# A two-helix minibinder against a Clostridium DUF5655 protein

The target is a DUF5655 domain-containing protein from Clostridium, and the sequence used here may be just one domain of it.

Target sequence: MIKEYSLESLLAGSITLSKKYMKVSDLSREFFKKSVDFAIENNIAVNNPEMEEYRYVAMGSNYRGERVERNFVLVRPLKNELSFHIWRNEYKLDLKDLSYKTTKHNGPDWIVLNADTNEKLNKIFAIILELYGNA

The binder is an 81-residue minibinder that faces it with two helices.

Starting binder: SSEERREELERRLDELEAEVERNNDEFDRYADEAEREIRAQGGRLSPSFKRRVARRLARFFRRRDALDKAIAQIRLELAAA

This is the structural model for those sequences.
Amino acid sequence: MIKEYSLESLLAGSITLSKKYMKVSDLSREFFKKSVDFAIENNIAVNNPEMEEYRYVAMGSNYRGERVERNFVLVRPLKNELSFHIWRNEYKLDLKDLSYKTTKHNGPDWIVLNADTNEKLNKIFAIILELYGNA
Amino acid sequence: SSEERREELERRLDELEAEVERNNDEFDRYADEAEREIRAQGGRLSPSFKRRVARRLARFFRRRDALDKAIAQIRLELAAA
């Protein structure tokens, strides 16, 4: 997990993500930048594998005192919106009237929320803060 | 005149959009070359190679950001006219 980063270092660490970032619309890039600022402002650790996404992560301890890294949010720039895949781990999250999807691959513990407006983006950030506050 | 100003802004917008396209094309070529070199080395990267790639990519990102801001400013001026 990466605890100190910037937009530049995050993108430069993944050519695959950088290529996607440069191809998407101005709106998606703007929202991507805001998602990085959000993570920095809230001390959220990240991972940037060679994929068309980066990830918000958290560390926790299991019953044996072992620290375990877990992906909580996948942040995926799409052509005209920013997509968030969020692991709710059966929490009852207030989704703030946002429409959501589940995927057949991830099962019911993961939801997909997409933002193509600032209102939706800010609501998604609030949902993520609730998730981290309960973790 | 206001019509002359609008035409000037539209020409400037076209020039900036062409610059965006050129920046994107240069980025694509560089990124493809970097990916090929990484693959040829079996994914092993020296620290100097990593820094060189990061520095070059950052220049593409900064140039694109500057162009996006200039375009946004012109579009605000056109909308206000």

The site is a mostly helical stretch near the target's N-terminus. Leu7, Leu11, Ala12, Ile15, Tyr21 and Met22 offer hydrophobic surface, mixed with polar Ser14 and Ser18, acidic Glu8 and Asp26, and basic Lys19 and Arg29.

Structures and outcomes here are computed rather than measured, so every effect on binding is a model's judgment. Each step makes substitutions in the best design so far and is compared with it.

## Helix 2 and the target's charged residues

Q: What does Asp68Ser do?

A: It is predicted to bind better. The binder's Asp68 forms a salt bridge with target Arg29 but sits close to target Asp26, a like charge. Serine gives up the bridge and hydrogen-bonds to Asp26, while binder Arg64 loses its hydrogen bond to the target's Met22 backbone. Relieving the repulsion probably outweighs those losses. Ser68 is carried forward.

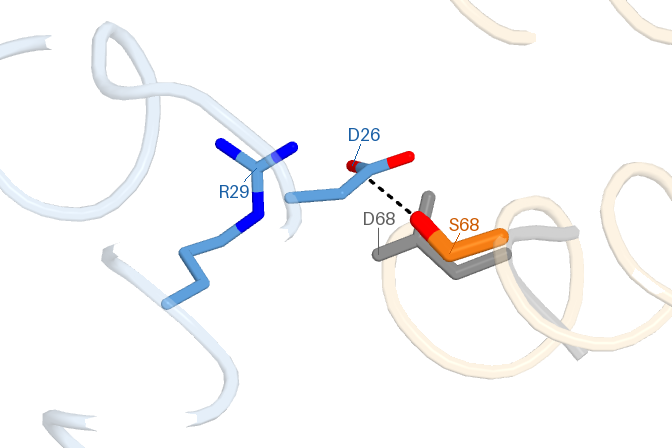
Asp68Ser beside target Asp26 and Arg29, with the old side chain gray, the new one orange and target residues blue. The close-ups each come from a single predicted structure, whose polar contacts are dashed; the discussion ignores those that don't recur across predictions.

Q: How does Asp65Met fare?

A: Predicted binding is much weaker. Asp65 pairs with target Lys33, whereas methionine finds no steady partner. The likely cost is giving up a contact and getting nothing back.

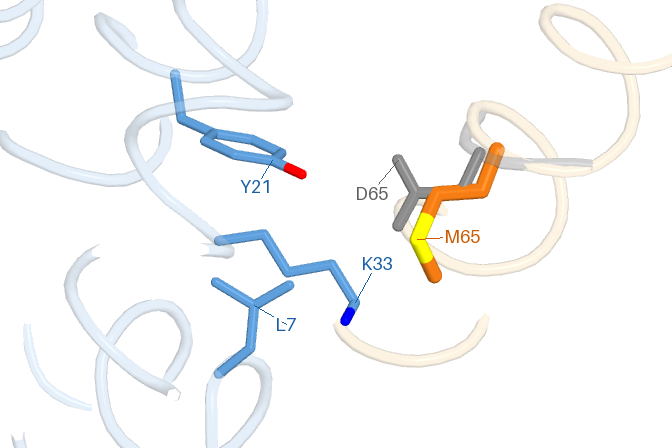
Asp65Met with target Leu7, Tyr21 and Lys33.

## Around the target's Ile15 and Lys19

Q: What about Glu35Leu + Ala54Arg + Asp65Ala?

A: The design comes out far behind in the prediction, with no reliable placement on the target. Glu35, on helix 1, lies against target Ile15 and pairs with Lys19, while Ala54, on helix 2, grazes target Ala12. Leucine and alanine cannot keep the salt bridges made by Glu35 and Asp65, which may explain the result, though the bulky arginine could also contribute.

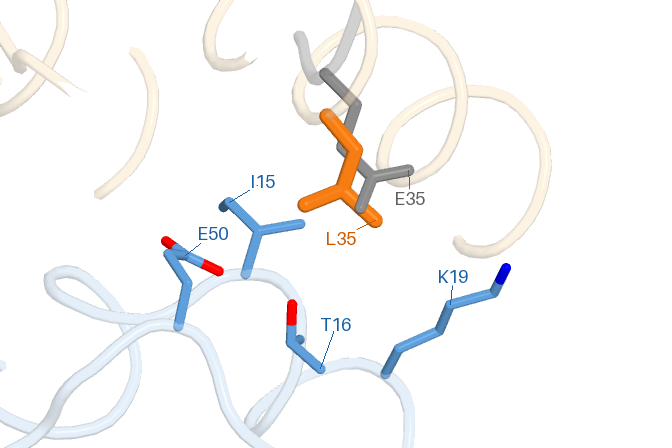
Glu35Leu with target Ile15, Thr16, Lys19 and Glu50.

Q: Does Phe27Gln + Glu35Asp + Ser68His change the picture?

A: The modelled interface deteriorates sharply, leaving the binder's position uncertain. Phe27 on helix 1 covers target Ser18, Lys19 and Met22, and glutamine is a polar stand-in for that ring. Aspartate shortens the reach toward target Lys19, and histidine replaces the serine bonded to target Asp26. Any of these could be responsible.

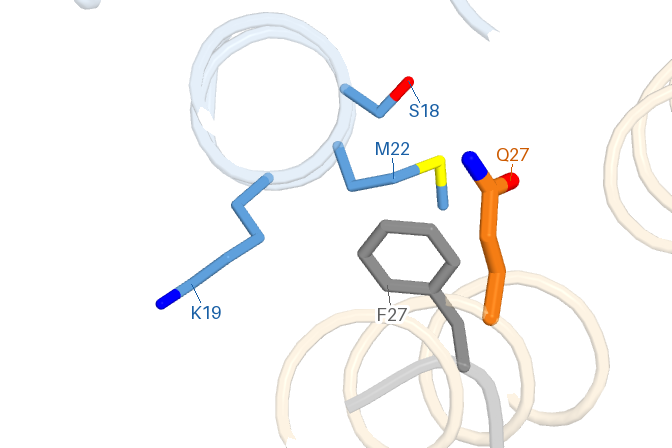
Phe27Gln with target Ser18, Lys19 and Met22.

Q: What happens with Glu17Gln + Lys69Gln + Ala72Asn?

A: Predicted binding is about the same. None of these binder positions makes a lasting target contact before or after, so the best design so far stays as it is.

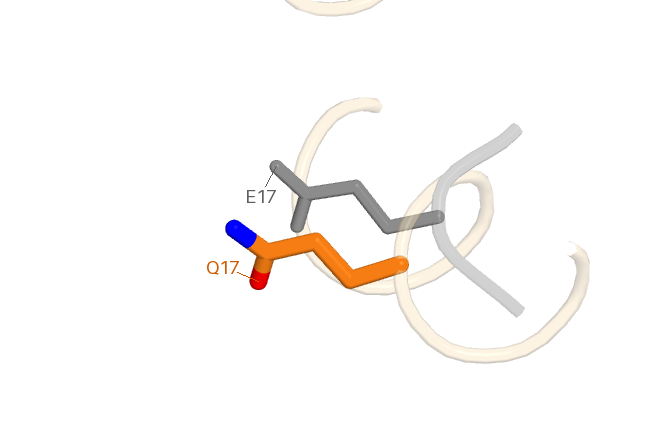
Glu17Gln, with no target residue near enough to draw.

Q: And Asp32Arg + Ile38Leu + Phe60Leu?

A: This version is predicted to bind much worse. Arg32 loses the aspartate's salt bridge to target Lys19, and Leu60 loses a light touch on target Met22. Residue 38 trades a faint contact with target Ile15 for packing on Glu50. Binder Ala34 and Val53 newly meet target Ile15 and Ala12, respectively. Extra positive charge near Lys19 may be unwelcome, but it is not tested alone.

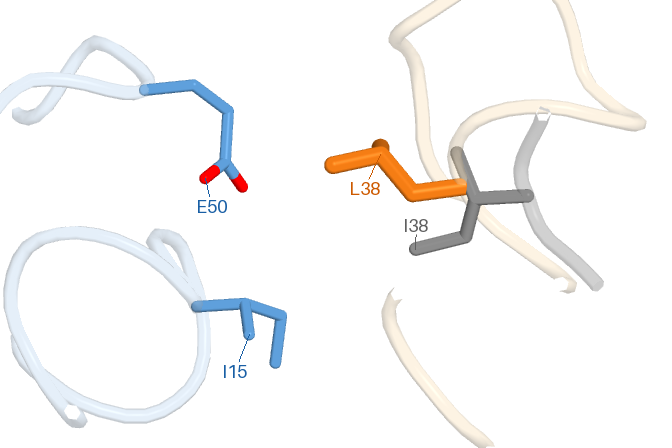
Ile38Leu with target Ile15 and Glu50.

Q: How does Ala31Asp do?

A: It falls far behind in the prediction, and no dependable complex emerges. Ala31 rests against target Lys19. An acid beside a lysine sounds attractive, but much of a lysine is hydrocarbon, and this spot probably suits a small nonpolar group better than a larger, charged one.

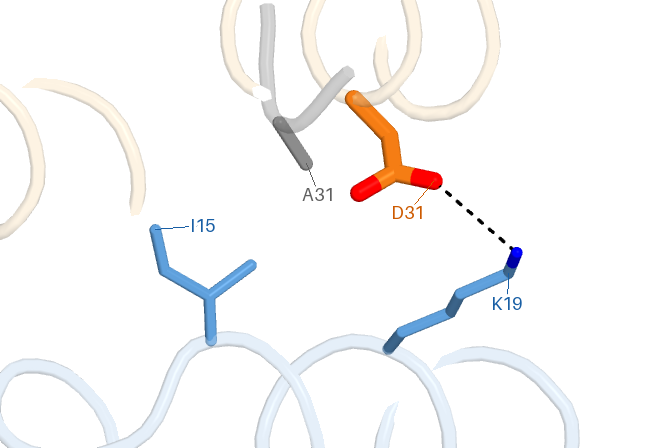
Ala31Asp with target Ile15 and Lys19.

## Both helices and their margins

Q: What follows from Phe27Arg + Arg62Lys + Asp65Ser?

A: Predicted binding is far weaker, with no settled docking arrangement. Arginine puts a positive charge where Phe27 lies on target Lys19. Arg62 both packs and pairs with target Glu8, which the shorter lysine may do less well, and Ser65 cannot form a salt bridge to target Lys33. Their effects cannot be separated.

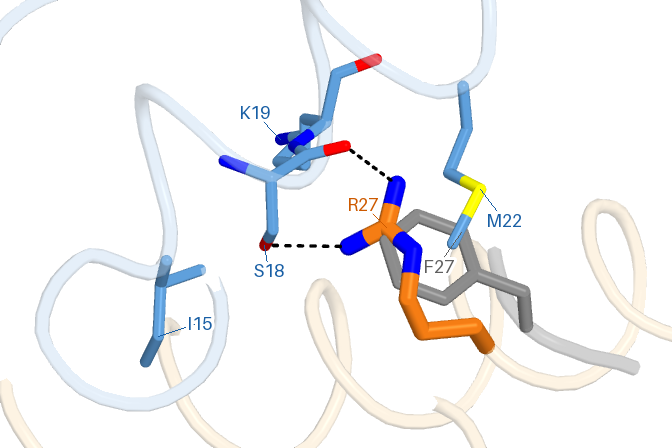
Phe27Arg with target Ile15, Ser18, Lys19 and Met22.

Q: What does Lys69Gln do alone?

A: The prediction is essentially unchanged. Neither side chain at this helix 2 position engages the target steadily, so its charge seems to matter little. Lys69 stays.

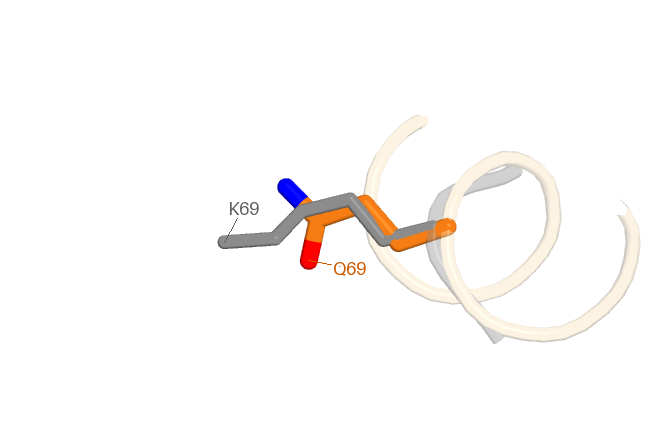
Lys69Gln, with no target residue within drawing range.

Q: How about Asp32Glu + Ala54Phe + Leu57Thr?

A: The modelled interface deteriorates badly. Phe54 spreads over target Glu8, Ser9 and Ala12, but Thr57 only brushes Ala12, which leucine packs against. Glu32 keeps its charge yet loses the bridge to target Lys19. The new aromatic contacts apparently fail to offset the other changes, or may themselves strain the fit.

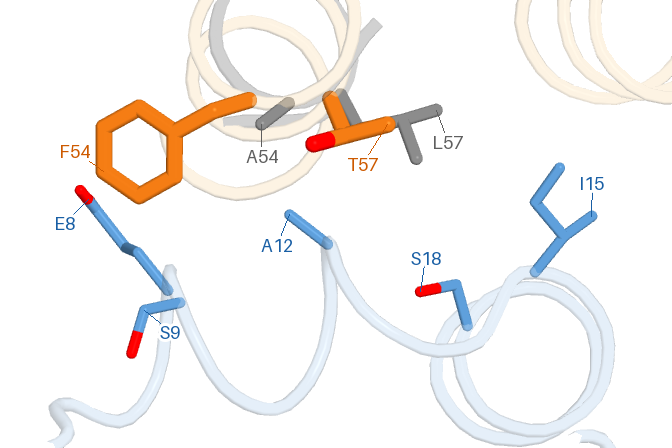
Ala54Phe + Leu57Thr with target Glu8, Ser9, Ala12, Ile15 and Ser18.

Q: What is the effect of Ala34Pro?

A: It comes out roughly level in the prediction and is not kept. Proline often disturbs helices, but here it skims target Ile15 just as alanine does. Binder Ile38 gains packing on target Ile15 and Glu50, and binder Leu45 on target Gly13. Binder Asp32 loses its bridge to target Lys19, suggesting that this pairing can be traded for other contacts.

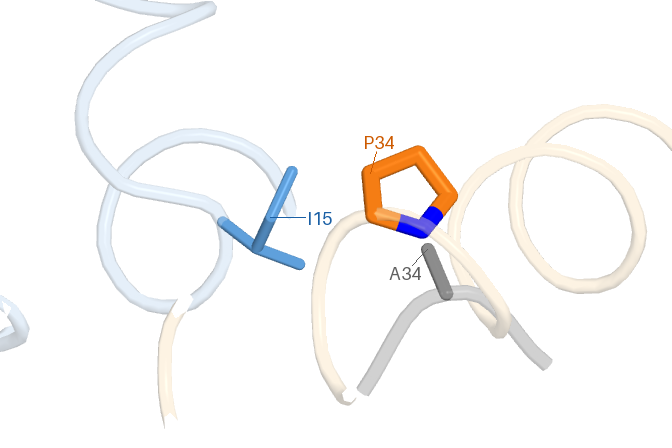
Ala34Pro with target Ile15.

## The hydrophobic stretch of the site

Q: Where does Asn24Phe + Phe27Met + Leu57Phe land?

A: Far behind in the prediction. Phe24 packs on target Met22 and Lys23, where asparagine only grazes Met22. Met27 keeps target Lys19 and Met22 but loses Ser18, and Phe57 shifts from target Ala12 to Ile15 and Ser18. The bridge to Lys19 passes from binder Glu35 to Asp28. The added rings may disturb how the helices sit.

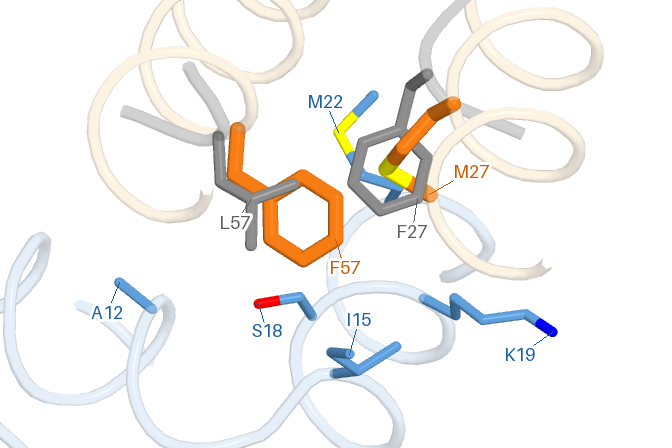
Phe27Met + Leu57Phe with target Ala12, Ile15, Ser18, Lys19 and Met22.

Q: What does Ile38Val do?

A: It is predicted to bind worse. Ile38 on helix 1 just reaches target Ile15, and valine, one carbon smaller, has no steady contact. Even this light hydrophobic touch seems to count.

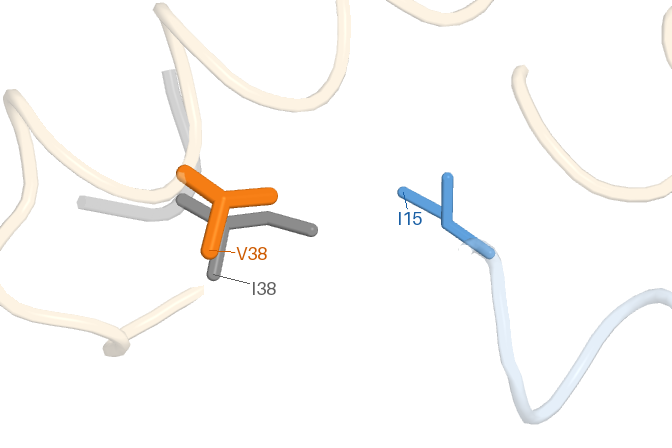
Ile38Val with target Ile15.

Q: How does Asp32Asn + Phe61Ala + Asp65Ile fare?

A: The modelled interface improves greatly, and all three substitutions are carried forward. Phe61 covers target Leu11, Ser18, Tyr21 and Met22, whereas Ala61 sits against Glu8 and Leu11. Ile65 exchanges the bridge to target Lys33 for packing on Leu7 and Glu8, and Asn32 keeps only a faint contact with target Lys19.

Elsewhere, binder Val53 and Leu57 gain packing on target Ile15, and binder Arg75 pairs with target Asp26 as Ser68 loses its hydrogen bond. Removing the large ring may let helix 2 settle differently, bringing isoleucine onto Leu7. That could explain the contrast with Met65, but no substitution can be credited alone.

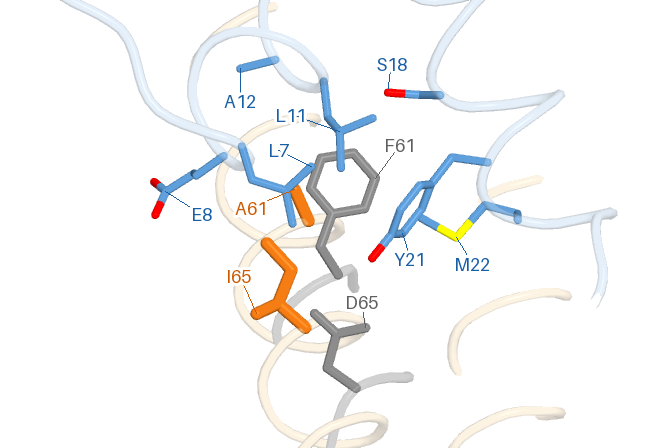
Phe61Ala + Asp65Ile with target Leu7, Glu8, Leu11, Ser18, Tyr21 and Met22.

## Around the target's Met22

Q: What about Asn24Asp + Phe27Tyr + Glu35Asp?

A: Predicted binding is much weaker, and the binder has no trustworthy placement. Asp24 brings charge to a position skirting target Met22. Tyrosine adds a hydroxyl to the ring covering target Ser18, Lys19 and Met22, and Asp35 may be too short for its Ile15 and Lys19 contacts. Each change is modest, and the culprit is unclear.

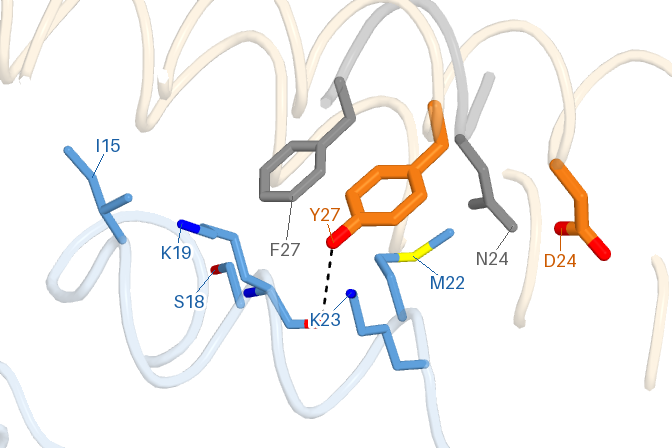
Phe27Tyr + Asn24Asp with target Ile15, Ser18, Lys19, Met22 and Lys23.

Q: What comes of Phe60Met + Ala61Val + Arg64Asn?

A: The design is predicted to bind far worse, without a well-defined complex. Arg64 lies along target Met22 and Arg29 and pairs with Asp26, despite Arg29's like charge. Asparagine has neither that reach nor that charge. Valine may also crowd target Glu8 and Leu11, while Met60 replaces a ring that only brushes Met22.

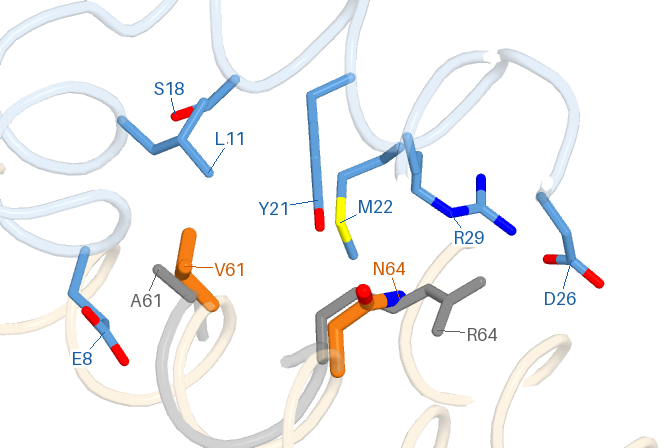
Arg64Asn + Ala61Val with target Glu8, Leu11, Tyr21, Met22, Asp26 and Arg29.

Q: Does Glu26Ala + Gln41Val + Ala72Asn make a difference?

A: The modelled interface holds about steady. These binder positions have no persistent target contacts with either set of side chains, and the substitutions are not kept.

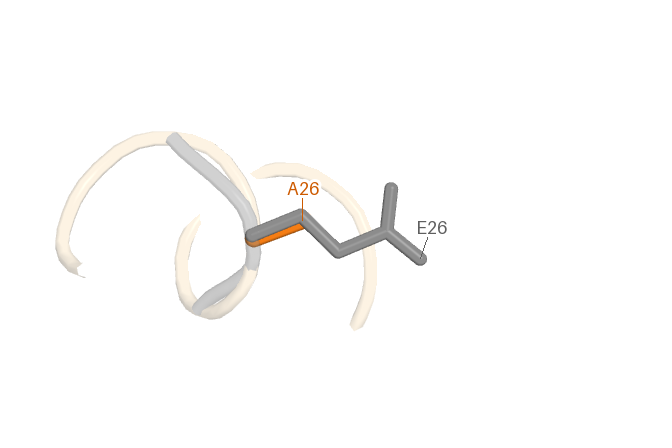
Glu26Ala, with no target residue close enough to show.

Q: And Asn23Arg + Glu35Arg + Arg64Met?

A: It comes out far behind in the prediction, with the docking left uncertain. Arg35 turns an attraction to target Lys19 into a likely repulsion, and Met64 cannot form the bridge to target Asp26. Arg23 also adds bulk where asparagine lightly meets target Met22. All are plausible contributors.

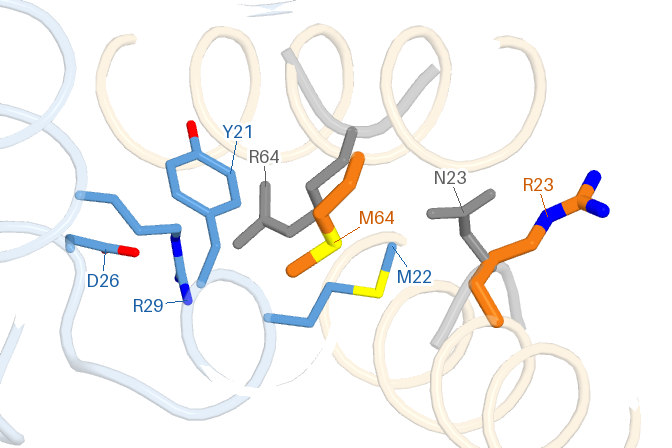
Arg64Met + Asn23Arg with target Tyr21, Met22, Asp26 and Arg29.

## What this target wants from a binder

The best design overall carries Asp32Asn + Phe61Ala + Asp65Ile + Asp68Ser. It is predicted to bind far better than the start, with a confidently modelled interface.

Final binder: SSEERREELERRLDELEAEVERNNDEFDRYANEAEREIRAQGGRLSPSFKRRVARRLARFARRRIALSKAIAQIRLELAAA

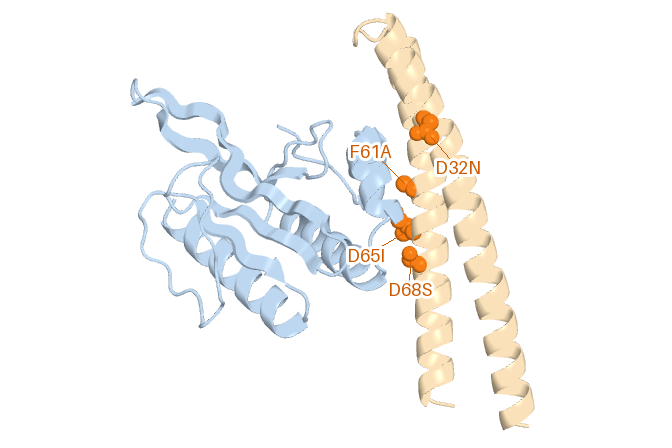
The final complex, with the target pale blue, the binder pale orange and the side chains that differ from the start as orange spheres.

On helix 1, the predictions favor Phe27 over target Ser18, Lys19 and Met22, a small Ala31 against Lys19, and a long acidic Glu35 spanning Ile15 and Lys19. Ile38 does better than valine beside target Ile15.

On helix 2, they favor aliphatic packing: Val53 and Leu57 at target Ile15 and Ala12, with Ala58, Ala61 and Ile65 along target Leu7, Glu8 and Leu11. Arginines serve the target's acids, with Arg62 at Glu8, and Arg64 and Arg75 at Asp26. Position 68 does better with neutral serine than with aspartate.

The clearest things to avoid are aspartate at 31 or 68, valine at 38, and swapping Asp65 for a residue that finds no new contact. Every design replacing Phe27, Glu35, Leu57 or Arg64 also falls far behind in the prediction, though always with other substitutions present. Binder positions 17, 26, 41, 69 and 72 make no steady contact, and the predictions are largely indifferent to the substitutions tried there.